Mutating a nanobody against a bacterial HU protein

An isoleucine exposed near the end of a glutamate-rich helix marks this site on an HU family DNA-binding protein from Bacteroidaceae. The binder is a nanobody, numbered sequentially along its chain. All structures and binding outcomes here come from computer prediction, with nothing measured in the lab.

Target sequence: MRKKELLTRIAHKTGKKRDDVRIIVEELIAEMKETMISGENIYIRGFGSFVTKKRASKIARNIKANCGFVVPSHNVAVFKPCKEFAGKVRGTI

Starting nanobody: QVQLVESGGGVVQPGRSLRLSCAASGSISGLRLMGWYRQAPGKQRELVASIRRRDGYTNYADSVKGRFTISRDNSKNTMYLQMNSLKPEDTAVYYCYAFYVYYTSDGSYEDAMYWGQGTQVTVSS

The two are predicted to dock like this:
Amino acid sequence: MRKKELLTRIAHKTGKKRDDVRIIVEELIAEMKETMISGENIYIRGFGSFVTKKRASKIARNIKANCGFVVPSHNVAVFKPCKEFAGKVRGTI
Amino acid sequence: QVQLVESGGGVVQPGRSLRLSCAASGSISGLRLMGWYRQAPGKQRELVASIRRRDGYTNYADSVKGRFTISRDNSKNTMYLQMNSLKPEDTAVYYCYAFYVYYTSDGSYEDAMYWGQGTQVTVSS
């Protein structure tokens, strides 16, 4: 499902104009990006958290060169569903 | 089009200070966030500090808290990083960045990340 289809469903369910829904949703996305780029996490109760995780350095193999090399550490943006949500998706609750 | 130009890097002894500057050219319309990343040899870029345009809220990496201060001069469209108590571990190329959000005439969302060319900071005895 793409963003355009999701916006259409939200507009239908809320009775709001599609353009108004689009503006609000796009500003939400922009605010979330800005927050995480600034180094802050986002916590949404009942949904999950958007966090930055540091990937540890490790040695990786180059199969063609038959040698190891170091993969540098880096930050990644990650979504962590809350336990209740994750359980429902998994089908255990 | 936005261009960012860093200045103020150099070679200093441990315990000394440097002040980096980042001047932005072009419109500030859509500017949401400015900050600094750094990259040491063999490492990926890491966030050092950020400052939010709307209210001046700041964030710092743990490794620089209490030593570095980010600030912005709205009248000059310039951002600064005051780096005190410098350590050899602070040796890196420092890049300023700016995050912009645009809405087109039909209301479509776009964003852009602009980077400076980098300025070298070397801390050695």

At the start, the binder's CDR3 lies along the helix from target R22 to I37, CDR1 meets E27, E34, I37 and S38, and CDR2 reaches toward E40.

1. How does R54F compare with the starting design in predicted affinity? It falls far short, and no reliable pose emerges. R54, in CDR2, has no steady target contact, so the contacts do not explain the loss.

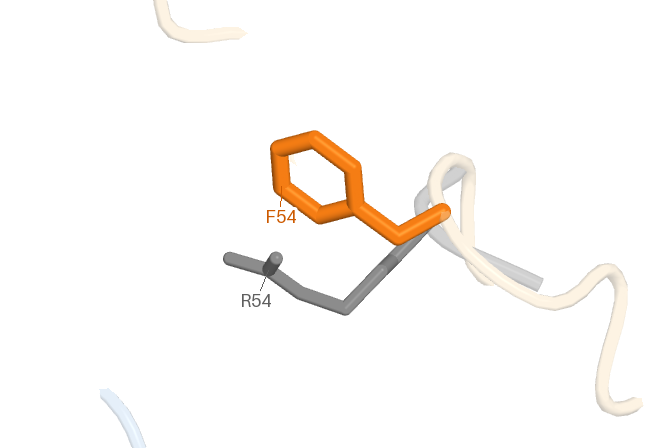
R54F is laid onto the earlier pose, with the old side chain gray, the new one orange and no target residue (blue in these close-ups) near enough to draw. These views use one predicted model apiece and draw its polar contacts as dashes; some don't hold up in repeat predictions, and the text doesn't count them.

2. Is predicted binding better after M113L? No, it is about the same. In CDR3, M113 only grazes the target's I37, and leucine makes no steady contact, while binder Y97 gains a hydrogen bond to the I37 backbone. The methionine seems to contribute little.

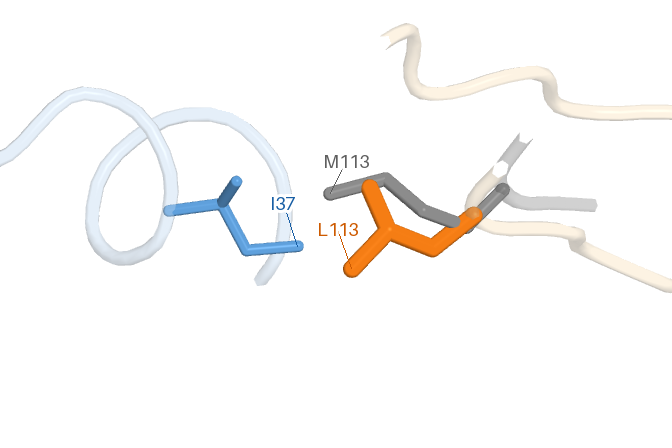
M113L is shown with target I37.

3. Does Y103A give the target a stronger partner? Yes, the model predicts one, and it becomes the best design so far. Alanine gives up this CDR3 tyrosine's hydrogen bond to target E27. The binder's Y109 now packs against E27 and loses its hydrogen bond to target K33. Removing one ring may let the other settle more comfortably on the helix.

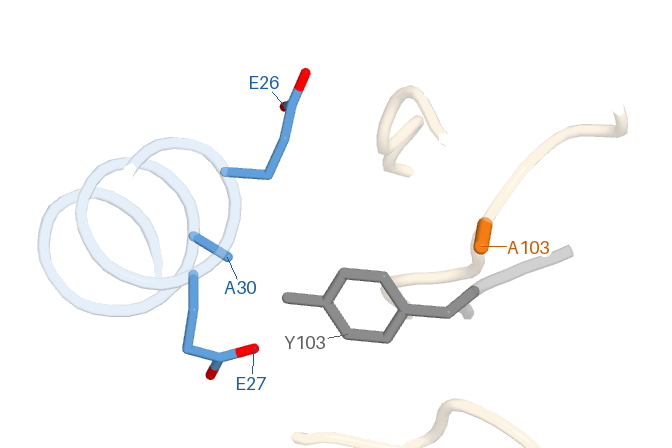
Y103A is shown with target E26, E27 and A30.

4. With Y103A in place, is M113L a mutation that gains affinity? No, predicted affinity hardly moves. Methionine now rests against the target's I37, whereas leucine just brushes it, and binder R52 gains a salt bridge to target E31. The mutation is again left behind.

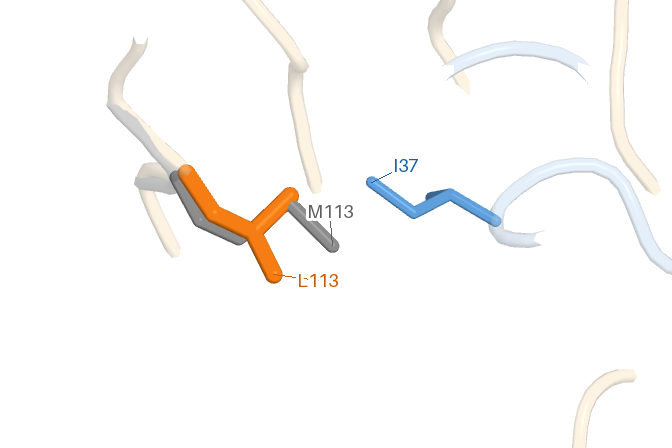
M113L is shown beside target I37.

5. How does R32A compare with the best design so far? Its predicted affinity is far lower. In CDR1, R32 forms salt bridges with the target's E27 and E34. Alanine still touches E34 but loses both bridges, and a new one from binder R52 to target E31 does not compensate. This acidic patch appears to need the arginine's charge and reach.

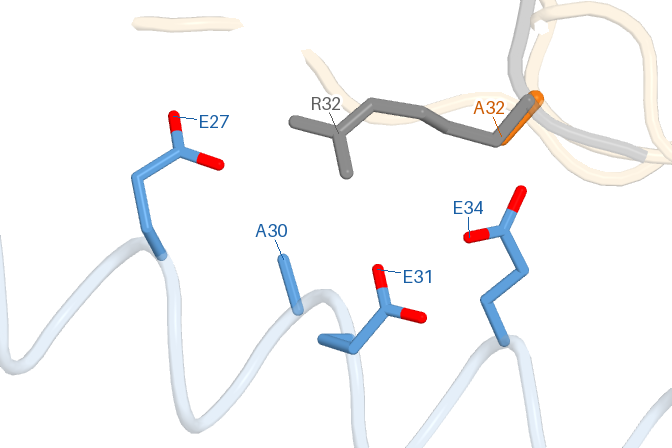
R32A is shown with target E27, A30, E31 and E34.

6. Is binding expected to improve after F99K? No, it is much worse, with no dependable pose. The CDR3 phenylalanine lies against the target's K33, E34 and I37. Lysine probably loses that broad nonpolar contact while bringing a positive charge near K33.

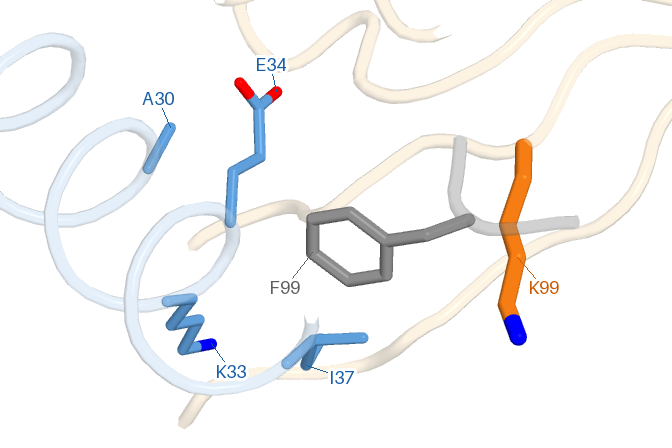
F99K is shown with target A30, K33, E34 and I37.

7. Do R54F and E110D together make a stronger partner? Yes, by prediction, and both are carried forward. R54 by now has a salt bridge to target E31, which phenylalanine loses, and neither acid at CDR3 position 110 has a steady contact. Binder R52 takes up the bridge to E31, and also packs against and hydrogen-bonds to target T35, which may explain the gain. R54F alone fared very poorly in the starting design, but this one also carries Y103A, so neither new mutation can be credited separately.

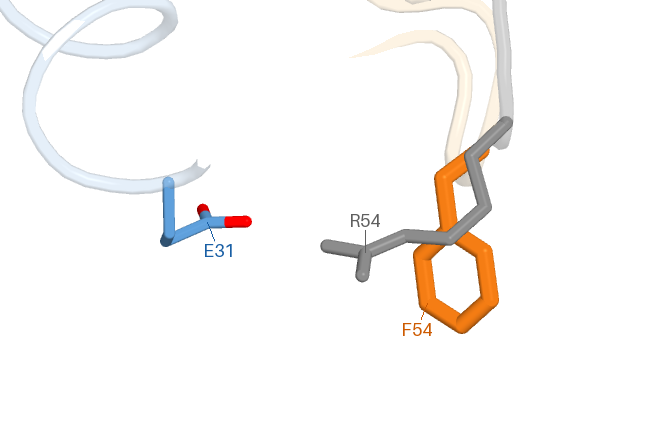
R54F is shown with target E31.

8. Does Y109R raise affinity? No, predicted affinity drops sharply and the pose becomes uncertain. In CDR3, Y109 packs against the target's E26 and E27 and makes a backbone hydrogen bond with E26. Arginine would complement their charge, but the spot seems to favor a flat ring lying over their carbon chains.

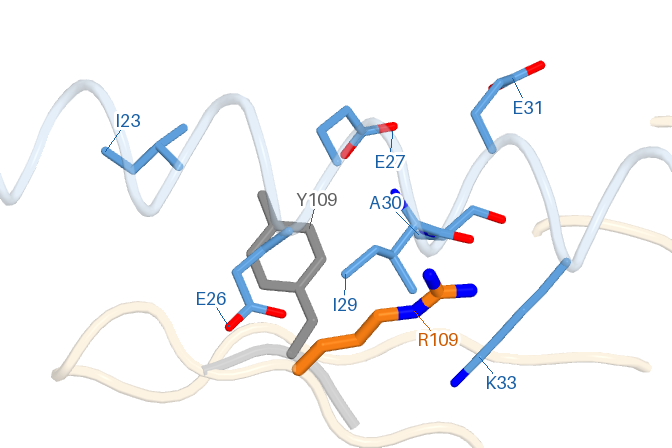
Y109R is laid onto the earlier pose, with target residues including E26, E27 and A30.

9. Where does Y57R stand against the best design so far? It outperforms it in the prediction and takes its place. The CDR2 tyrosine packs against and hydrogen-bonds to the target's E40. Arginine keeps the packing and makes a salt bridge, which plausibly suits this acidic loop residue better. In addition, binder R52 gains a hydrogen bond to target S38, and binder N59 now touches E40.

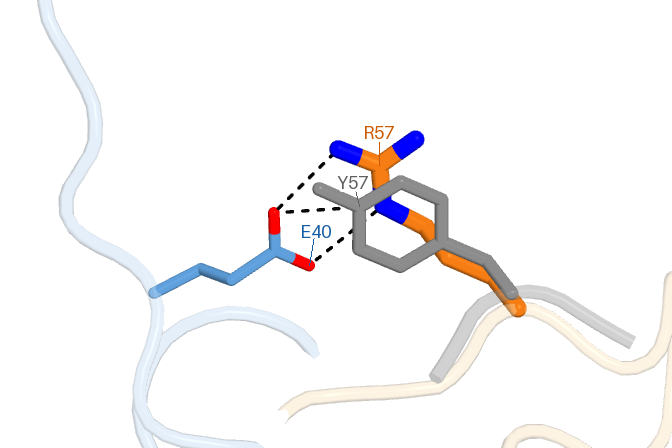
Y57R is shown with target E40.

10. Is binding better after R32N and D111Q? No, it is predicted to be far worse, and the nanobody cannot be placed reliably. Neutral amides cannot keep the salt bridges from R32 to the target's E27 and E34, or from D111 in CDR3 to the target's K33. Since R32A alone is so costly, the pair says little about D111 itself.

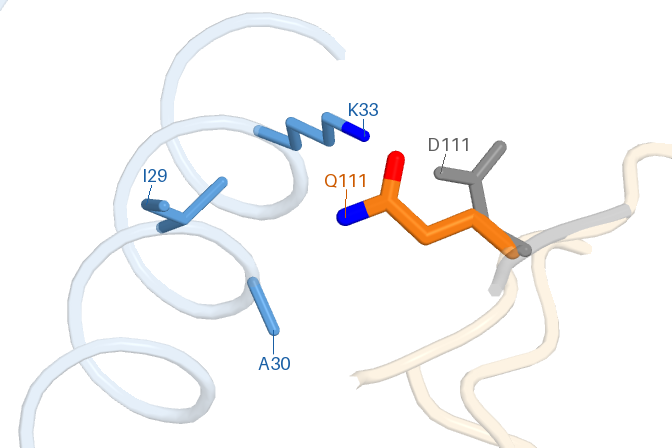
D111Q is laid onto the earlier pose, with target I29, A30 and K33.

11. Would F99D with G107Y give the target a stronger partner? No, the model expects a much weaker one and finds no convincing pose. Aspartate replaces the ring lying on the target's K33, E34 and I37 with a negative charge near E34. Tyrosine may strain CDR3 where the G107 backbone hydrogen-bonds to target R22. Either or both could be responsible.

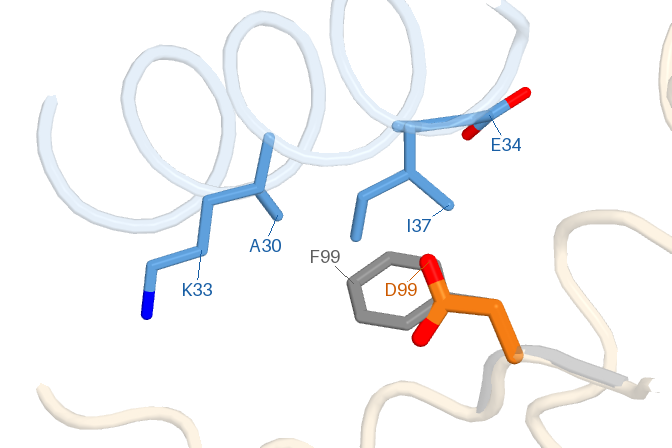
F99D is laid onto the earlier pose, with target A30, K33, E34 and I37.

12. Is Y97V a gain for affinity? No, the prediction is essentially unchanged, and the tyrosine stays. At the base of CDR3, Y97 only skims the target's I37 and S38, and valine has no steady contact. The ring appears dispensable.

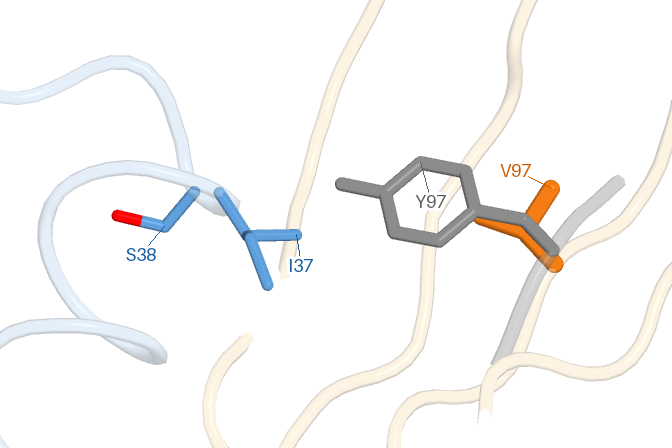
Y97V is shown with target I37 and S38.

13. How does a design with R32K and R57T compare with the best so far? It falls short in predicted affinity. Lysine still touches the target's E34 but bridges to neither E27 nor E34, and threonine loses hold of target E40. Binder R52 also loses its hydrogen bond to target S38, while Y109 gains one to target E27. The blame cannot be divided, but in this design a positive charge at binder position 32 is not enough to keep the bridges.

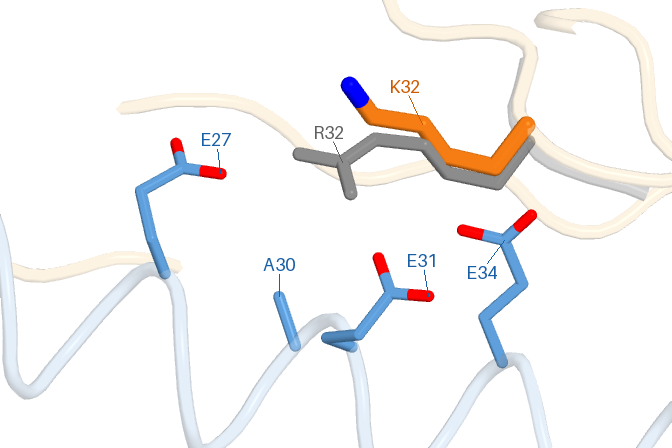
R32K is shown with target E27, A30, E31 and E34.

14. Does binding improve after F99I? No, the computed result is far worse, without a trustworthy pose. Isoleucine is nonpolar too, but smaller and branched. Taken with F99K, this suggests that covering the target's K33, E34 and I37 takes the ring's size and flat shape.

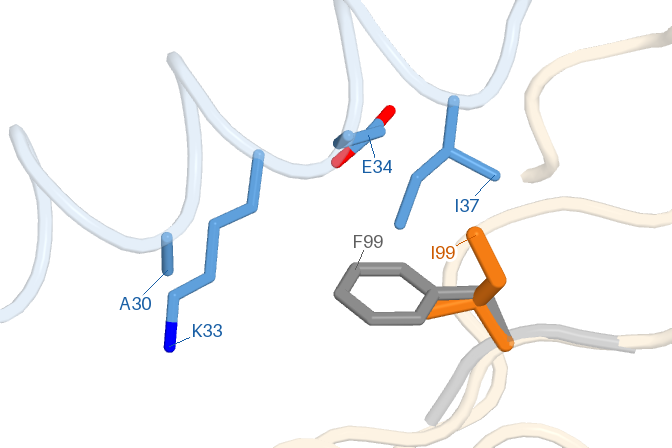
F99I is laid onto the earlier pose, with target A30, K33, E34 and I37.

15. Does Y97E make the nanobody a stronger partner? No, it is predicted to be much weaker, and no clear pose remains. Valine is tolerated here, so losing the tyrosine's faint contact with target I37 and S38 is an unlikely cause. A negative charge beside the nonpolar I37, facing an acidic surface, is a likelier one.

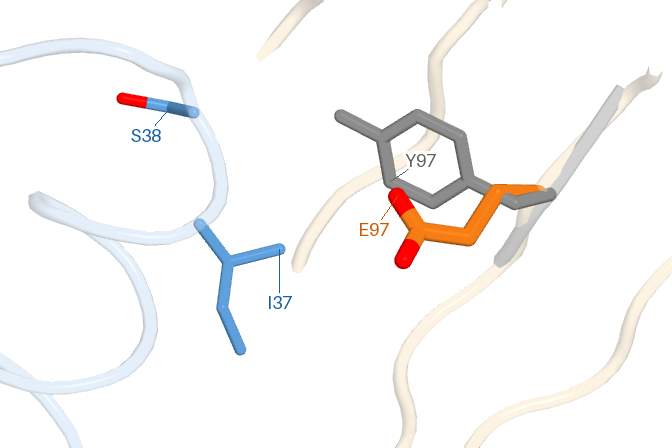
Y97E is laid onto the earlier pose, with target I37 and S38.

16. Does R32E increase affinity? No, it greatly reduces predicted affinity and leaves the pose unresolved. An acid replaces the arginine that bridges the target's E27 and E34, presumably turning attraction into repulsion.

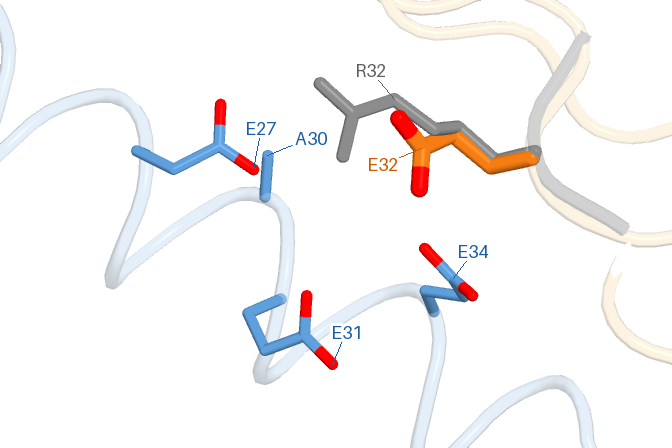
R32E is laid onto the earlier pose, with target E27, A30, E31 and E34.

17. How does Y109F compare with the best design so far? It matches it closely in the prediction and is not adopted. Phenylalanine keeps both the packing against the target's E26 and E27 and the backbone hydrogen bond with E26. Set beside Y109R, this suggests that the ring matters and its hydroxyl does not.

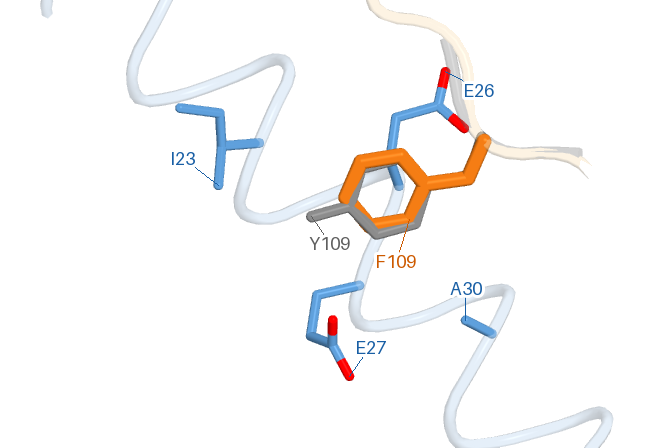
Y109F is shown with target I23, E26, E27 and A30.

18. Is binding better after L33V? No, it is modelled as about equal, and the leucine stays. In CDR1, L33 lies against the target's I37 and S38. Valine keeps S38 and trades I37 for E34, which binder R52 now also packs against. Either aliphatic side chain seems to fit.

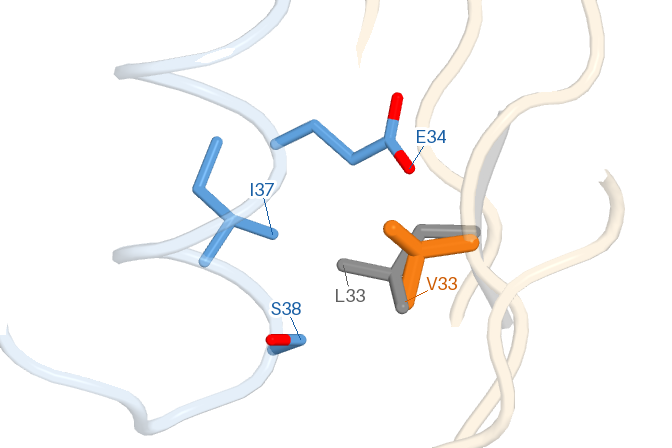
L33V is shown with target E34, I37 and S38.

The best design overall is design 9, which carries Y103A, R54F, E110D and Y57R. It has a confidently modelled interface and is predicted to bind far better than the starting nanobody.

Final nanobody: QVQLVESGGGVVQPGRSLRLSCAASGSISGLRLMGWYRQAPGKQRELVASIRRFDGRTNYADSVKGRFTISRDNSKNTMYLQMNSLKPEDTAVYYCYAFYVYATSDGSYDDAMYWGQGTQVTVSS

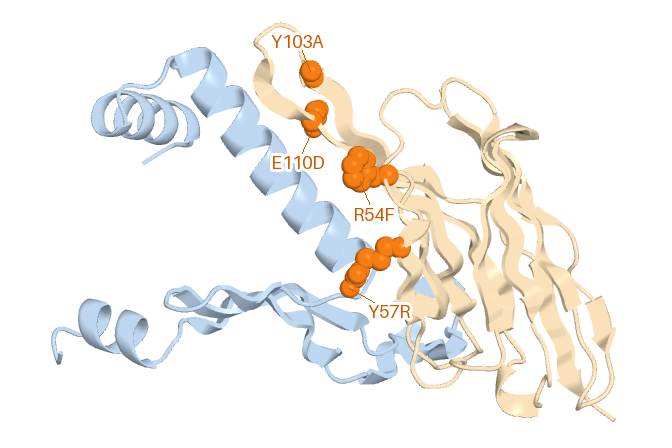
The final complex shows the target in pale blue, the binder in pale orange and the side chains that differ from the start as orange spheres.

The predictions favor arginines facing this target's glutamates: binder R32 for E27 and E34, R57 for E40, and R52 for E31, E34 and E40, with hydrogen bonds to T35 and S38 as well. They also favor two aromatic rings on the helix: phenylalanine at binder position 99, over the target's K33, E34 and I37, and tyrosine or phenylalanine at 109, over E26 and E27. Alanine does better than tyrosine at binder position 103, and leucine or valine serves at 33. The binder's D111 pairs with target K33 and its G107 backbone with R22, though neither is tested alone.

In these models, the things to avoid are replacing R32, putting a charged or branched side chain at binder position 99, arginine at 109, and an acid at 97. Acidic as the site is, the predictions favor positive charge where it can reach a glutamate without displacing one of the two key rings.